Client: My target is a DNA-binding helix-turn-helix protein from Leptospira, possibly just one domain: MKNKLDKDLESKIESSKSVSKKRKEEIYRLFEAIKNSASVPFRESEFWKKHGHLATPGTHMRTYREIAGWSQTELGQKLGIARSQISEYESGKRSIDKDVAKKLAKLFKTLVEIFI

My starting design is a 78-residue minibinder: MSFLESLDKAFKIIEELLEDSSDETKKEIAVALYLIIAKHHPDYIKEPGFQAALDYVVSEAKKNKKAISDLRAYLEEK

In silico complex, binder last:
Amino acid sequence: MKNKLDKDLESKIESSKSVSKKRKEEIYRLFEAIKNSASVPFRESEFWKKHGHLATPGTHMRTYREIAGWSQTELGQKLGIARSQISEYESGKRSIDKDVAKKLAKLFKTLVEIFI
Amino acid sequence: MSFLESLDKAFKIIEELLEDSSDETKKEIAVALYLIIAKHHPDYIKEPGFQAALDYVVSEAKKNKKAISDLRAYLEEK
Repeated sequence: MKNKLDKDLESKIESSKSVSKKRKEEIYRLFEAIKNSASVPFRESEFWKKHGHLATPGTHMRTYREIAGWSQTELGQKLGIARSQISEYESGKRSIDKDVAKKLAKLFKTLVEIFI
Repeated sequence: MSFLESLDKAFKIIEELLEDSSDETKKEIAVALYLIIAKHHPDYIKEPGFQAALDYVVSEAKKNKKAISDLRAYLEEK
């Protein structure tokens, strides 16, 4: 399980001609550092400073819907909600209430907190 | 180099790989790197920054069926 994903990555990197040798070596080095280290809080990263605005309930809903491969209409059907309301949730024009957030967390098997 | 510095660099590489929108192999590499971080640090699911990283990765790679399939398989495995 864990070694399969790592081997898939190593194979993809090694076979790539569009990723420089220097970049391949850096990825391998970072990969080992990440695997062998204890966790630290993530939110202090430079990535968070640049992209943290993406951390909205609507954006998280869109993300999980797209991973599942569902259209807005299909998600709406699963929730008993019109497609237009899904669109408003995802854009942030409509706030996701607690009942819908609970349904989303159950549907996507994730934390309810990311939708509220 | 500290772990946080390594993590910052890893996400910088993910960002750079995804910015080349014409290279599907780079998108698959970026997604795999995200998933390896998630696998080795499962407590990150609680961090808003890690969720934002997922949002970014999906937004940039959503048309790559392999990349999305890998994300879906990992989430279903949990």

How does it sit?

Consultant: All structures and binding outcomes here are computed predictions, with nothing measured. The binder's first helix runs along target L30, I34 and V40, setting its F11 against target F42 and F47. Helix 2 covers target L5, L9 and I13, while helices 4 and 5 reach from target F42 to I67.

Client: How does the F3L+L4M+K39L variant stack up against this starting template?

Consultant: Far behind it, as predicted. Binder F3 lies against target I34, S37, S39 and V40, and binder L4 against V40; neither replacement keeps a steady contact. Binder L39 trades target L5 for a backbone hydrogen bond to K2. A loosened start to helix 1 may explain the loss.

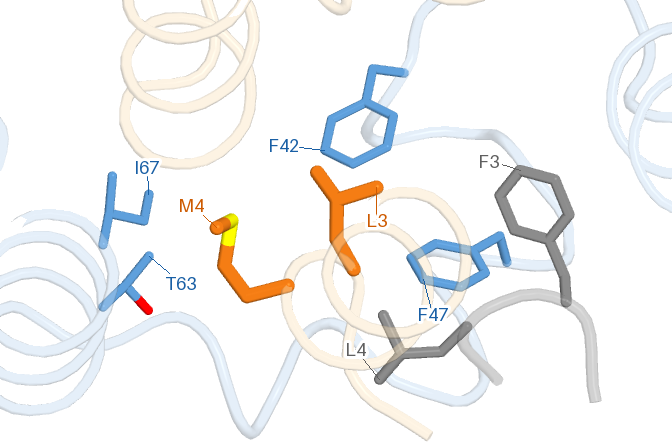
F3L+L4M, old binder overlaid on the new pose, with old side chains gray, new ones orange, and target F42, F47, T63 and I67 blue. Dashes in these pictures mark polar contacts in a single prediction; the description keeps to bonds found in a majority of the models.

Client: What is your verdict on F11V+I68N+R72M: help, hindrance or neither?

Consultant: A major predicted hindrance. No reliable pose emerges, so I can only infer the cause: valine removes the ring contacting target F42 and F47, while the other substitutions replace two partners of target I67.

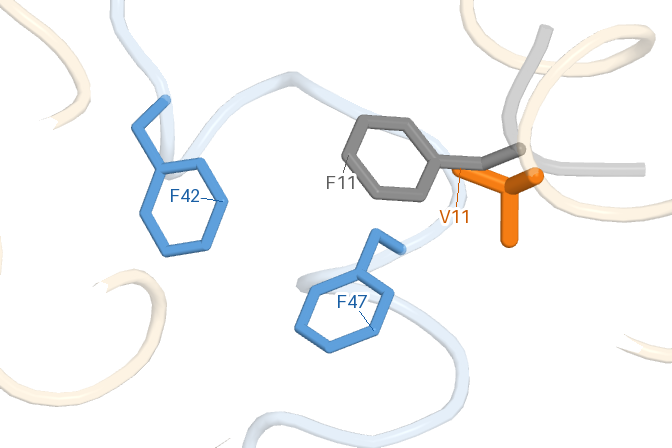
F11V with target F42 and F47.

Client: Should D43L+A52N+L71W be considered a downgrade?

Consultant: Yes, a large computed downgrade. Binder L43 loses the aspartate's hydrogen bond to target S39, and binder W71 finds no steady partner. The pose shifts: position 52 leaves target W48 and A55 for H60, T63 and Y64, and binder L54 loses target T63 and I67.

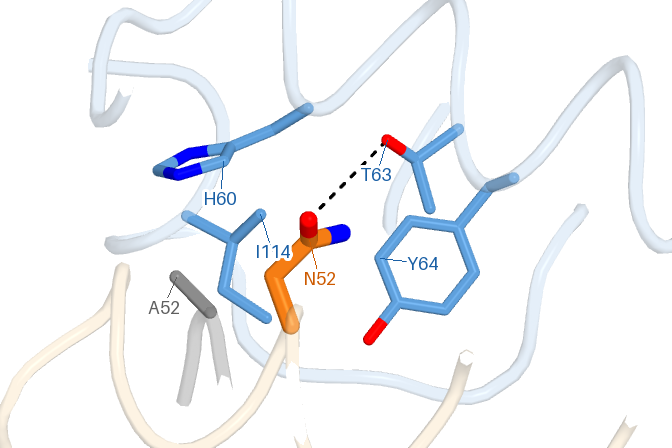
A52N, old binder overlaid on the new pose, with target H60, T63, Y64 and I114.

Client: How does K26D+F50S+E77K compare with the template?

Consultant: Roughly level in predicted binding, so the template stays. Binder D26 hydrogen-bonds to target S18, replacing lysine's contacts with S18 and V19. Binder S50 only grazes target F42, suggesting the ring at 50 is dispensable here. Position 77 has no steady contact either way.

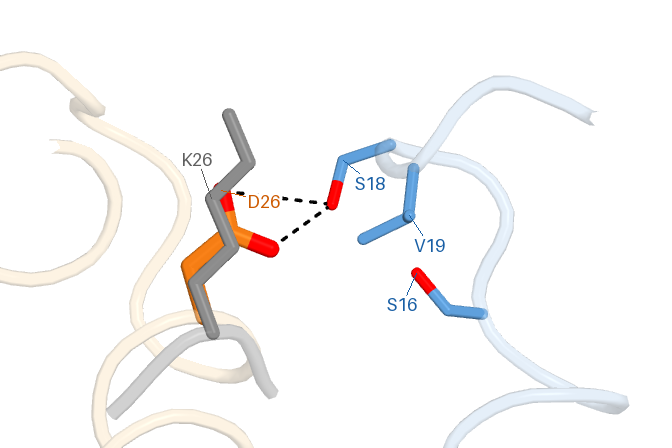
K26D with target S16, S18 and V19.

Client: Does F11L+R72K help or hinder?

Consultant: It is predicted to hinder greatly. Binder L11 keeps target F47 but loses F42. Binder K72 retains the charge, yet loses arginine's packing and backbone hydrogen bond with target I67. Even conservative substitutions can remove contacts that depend on shape and reach.

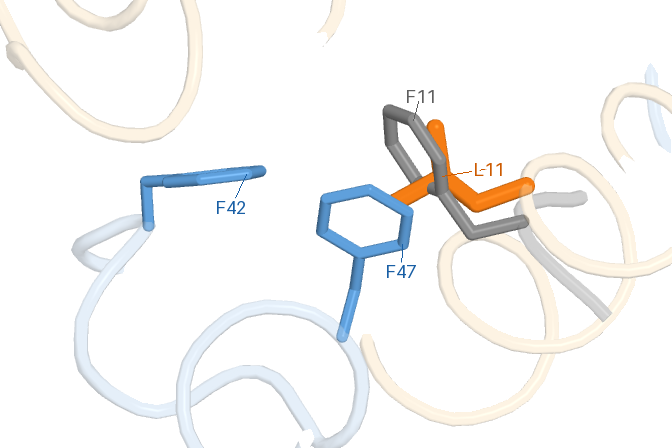
F11L with target F42 and F47.

Client: Is F3N+L4M+H40Y a downgrade?

Consultant: No, a predicted upgrade, and it becomes the template. Binder N3 exchanges phenylalanine's broad packing for contact with target S37 and a hydrogen bond to the A38 backbone. Binder M4 extends beyond target V40 to P41, E44 and S45. Binder Y40 keeps target K35 and adds a hydrogen bond to D6, a natural partner for its hydroxyl. L4M also appears in a losing variant, so context seems to matter.

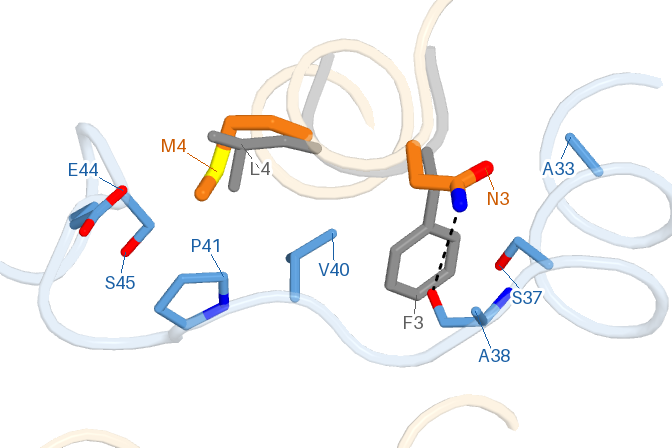
F3N+L4M with target S37, A38, V40, P41, E44 and S45.

Client: Where does D23A+K66F stand against that template?

Consultant: Far behind, by prediction, with no dependable pose. Alanine cannot make binder D23's hydrogen bond to target S18, and may unsettle that loop. Removing binder K66 should ease repulsion from target K12, but any such benefit fails to rescue the pair.

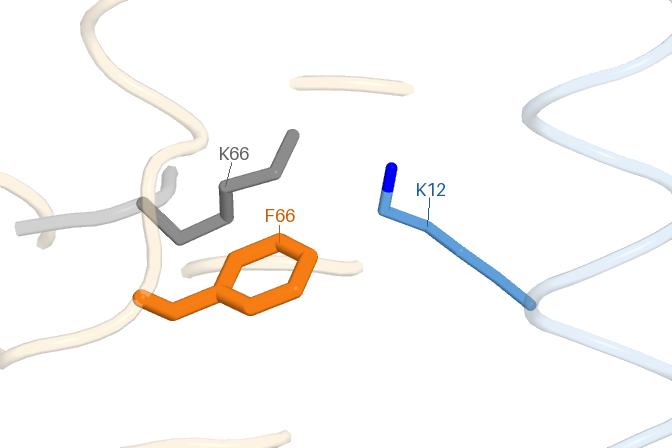
K66F, overlaid on the earlier design's pose, with target K12.

Client: Your verdict on Q51N+A53V+D70Y?

Consultant: Neither help nor hindrance, as modelled, so it isn't carried forward. Binder N51 adds a hydrogen bond to target H60, and binder V53 adds target F42. Binder Y70 gives up a salt bridge with target K12 to lie against L5, D8 and K12. Meanwhile binder L7 and E47 lose target F42, so gains and losses may cancel.

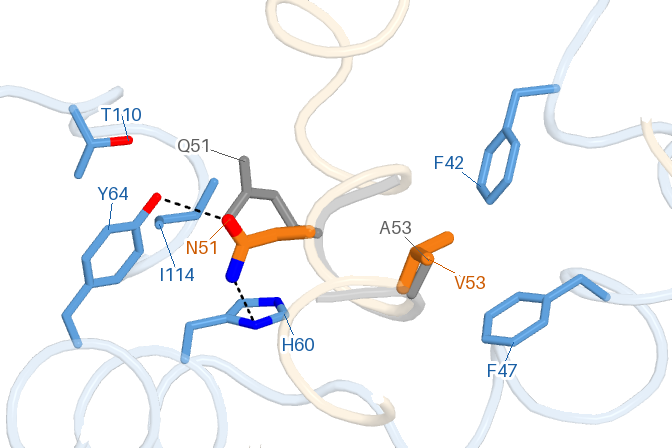
Q51N+A53V with target F42, F47, H60, Y64 and I114.

Client: Would F11T+E15Q+F50W be a step down?

Consultant: Yes, a steep one in the predictions. Binder T11 keeps target F47 but loses F42. Neutral Q15 on the binder preserves the hydrogen bond to target H51 but loses the K50 salt bridge. Binder W50 still meets target F42, apparently without compensating.

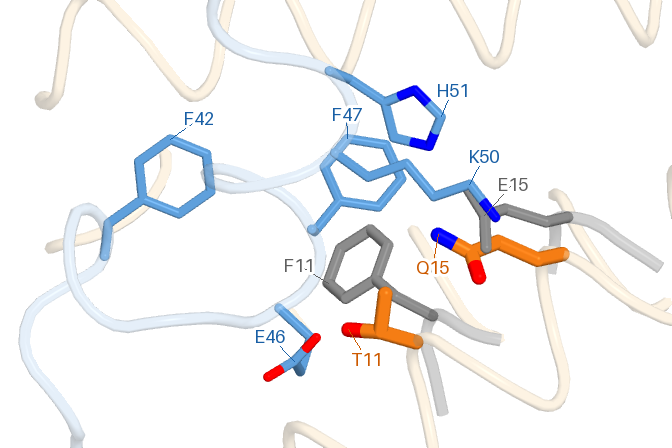
E15Q+F11T with target F42, F47, K50 and H51.

Client: How does S6V+I13V+A52S stack up?

Consultant: Ahead in predicted binding, making it the new template. Where binder S6 only brushes the target, valine rests on target A33, I34 and S37, plausibly a better match for that largely nonpolar patch. Binder V13 keeps target I27 and L30 while releasing R23 and E26, and binder A10 gains target L30 and I34. Binder S52 keeps target W48 but loses A55. The credit belongs to the combination.

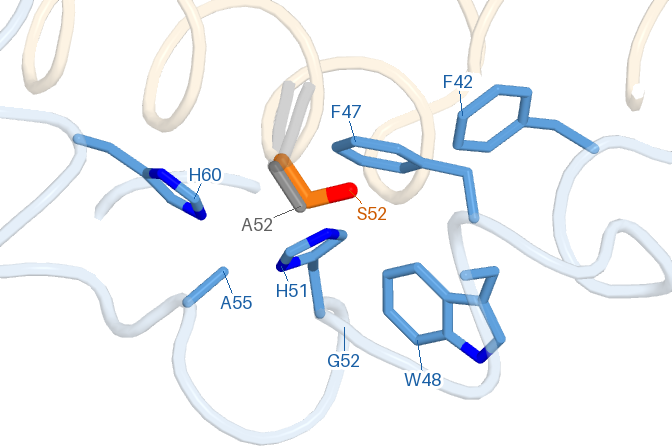
A52S with target F47, W48, H51 and A55.

Client: Is N3F+V13I+Y40H a help, a hindrance or neither?

Consultant: A predicted hindrance. Restoring these starting residues recovers broad packing at position 3, but sacrifices hydrogen bonds to target A38 and D6. Binder I13 touches target R23 instead of L30, and binder V6 loses target I34 and S37. The lost polar contacts may be worth more than the added bulk.

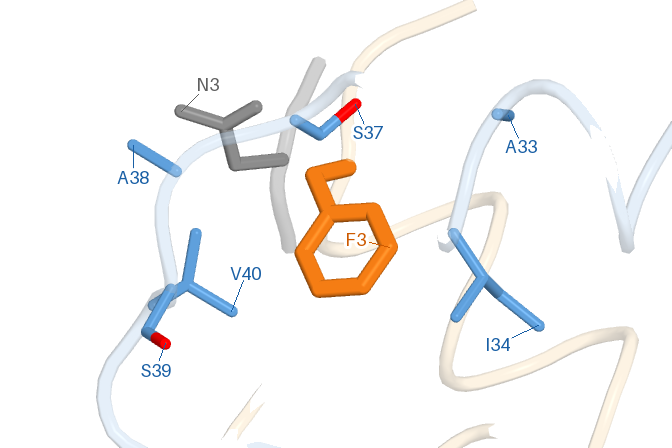
N3F with target I34, S37, A38, S39 and V40.

Client: Should I count V6N+L17I+R72Y as a downgrade?

Consultant: Yes, a large one is expected. Polar N6 on the binder retains only target A33, losing I34 and S37, and binder Y72 loses arginine's hold on target I67. Position 17 is marginal before and after, so the other substitutions are likelier causes.

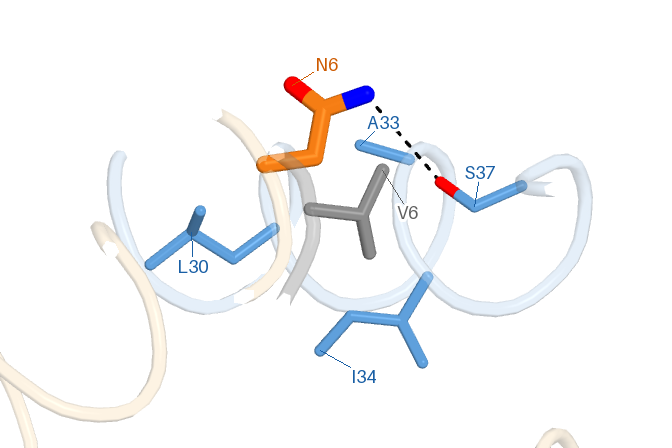
V6N with target L30, A33, I34 and S37.

Client: How does E47Q+F50A+L54F fare against the template?

Consultant: Behind it, as computed. Binder Q47 adds a hydrogen bond to the target V40 backbone, and binder A50 still touches target F42. But binder F54 keeps only target T63, where leucine also reaches Y64 and I67. The rigid ring may fit that surface less well.

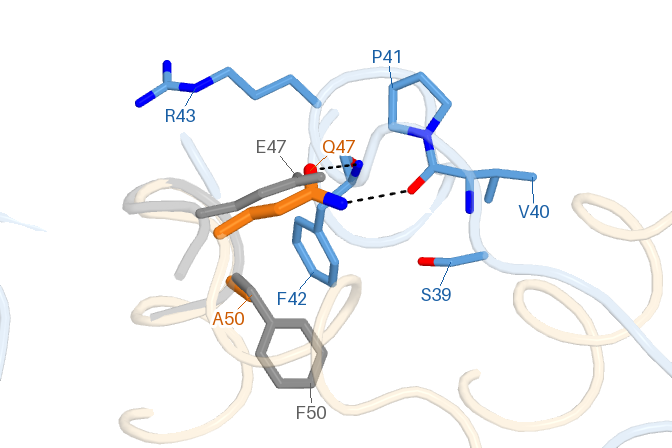
E47Q+F50A with target V40, P41 and F42.

Client: What is your verdict on I45L+L75F?

Consultant: A predicted help, and this variant becomes the template. Binder F75 spans target Y64 and I67, where the previous template's leucine meets only I67. Position 45 just skims target L111 either way. Aromatic packing is a plausible explanation, though neither substitution appears alone.

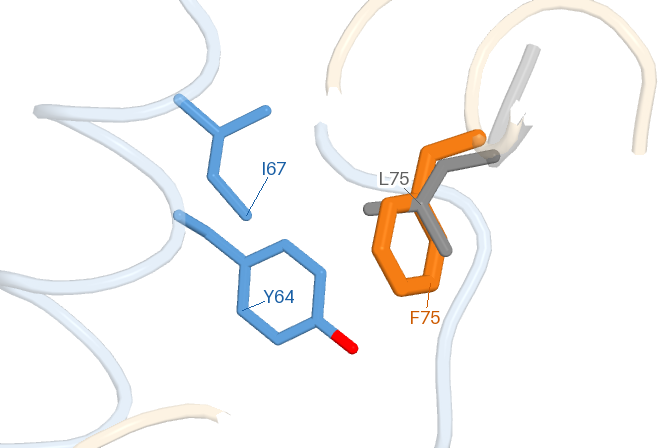
L75F with target Y64 and I67.

Client: Is F11M+G49N+S52V a downgrade from there?

Consultant: Yes, a large modelled downgrade. Binder M11 still touches target F42 and F47, binder N49 settles against target R43 and W48, and binder V52 adds target A55. Those contacts don't explain the drop, although elsewhere binder Y44 loses target F42 and binder F75 loses target Y64.

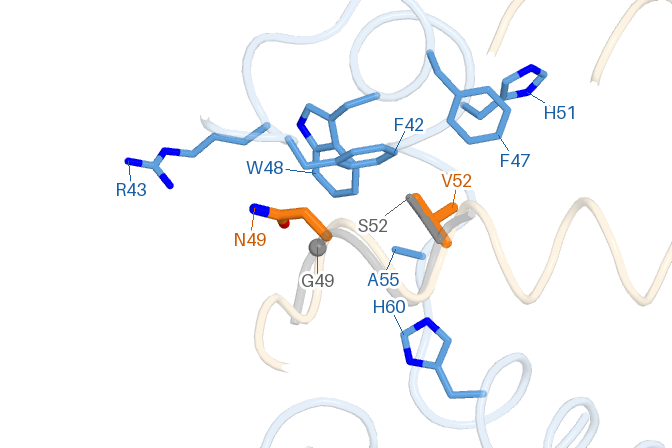
S52V+G49N with target F42, R43, W48 and A55.

Client: How does M1Q+F11N compare?

Consultant: It is predicted to fall far behind. Binder N11 leaves target F42 and F47 and hydrogen-bonds to W48 instead. Position 1 has little contact to lose, so replacing the ring with a polar amide is the likelier cause.

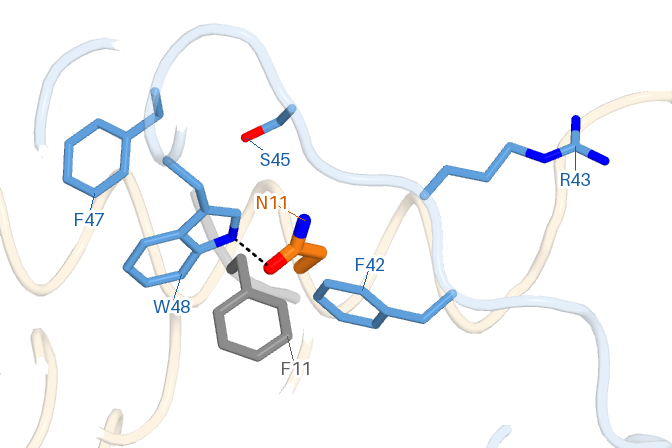
F11N with target F42, F47 and W48.

Client: And K9A+E77S: help, hindrance or neither?

Consultant: A major hindrance to predicted binding. Binder K9 lies along target L30 and forms a salt bridge with E26; alanine has neither the reach nor the charge. Position 77 again makes no steady contact, which points toward K9A without isolating it.

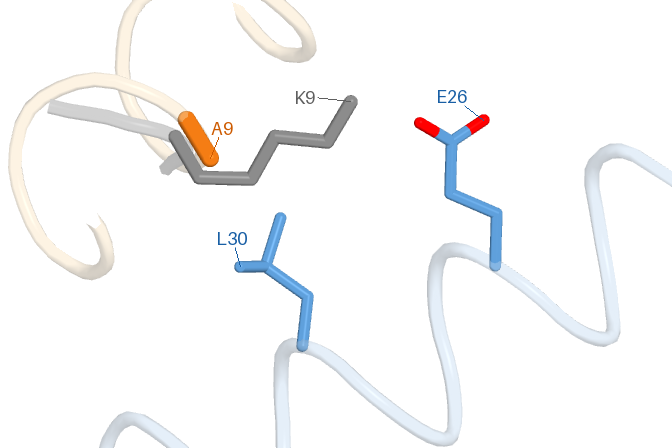
K9A with target E26 and L30.

Client: Which design comes out best overall?

Consultant: The template carrying F3N+L4M+S6V+I13V+H40Y+I45L+A52S+L75F, with a confidently modelled interface and far better predicted binding than the start. Its sequence is: MSNMEVLDKAFKVIEELLEDSSDETKKEIAVALYLIIAKYHPDYLKEPGFQSALDYVVSEAKKNKKAISDLRAYFEEK

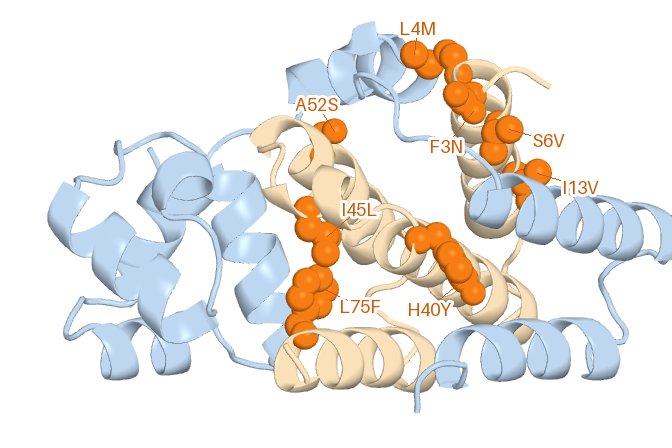
The final complex, target pale blue and binder pale orange, with side chains that differ from the start as orange spheres.

Client: What does this target want from a binder?

Consultant: The predictions favor well-fitted nonpolar side chains on several patches: phenylalanine at binder position 11 against target F42 and F47, valine at 6 against target A33 and I34, and leucine at 54 with phenylalanine at 75 against target Y64 and I67.

Around those, they favor polar partners: asparagine at binder position 3 for the target A38 backbone, lysine at 9 for target E26, glutamate at 15 for target K50, tyrosine at 40 for target D6, and arginine at 72 for the target I67 backbone.

They disfavor replacing binder F11 or R72, since every variant doing so falls far behind, even with similar chemistry. They also argue against alanine at 9, asparagine at 6, phenylalanine at 54 and side chains larger than serine at 52. Because the substitutions come in groups, each preference remains an inference.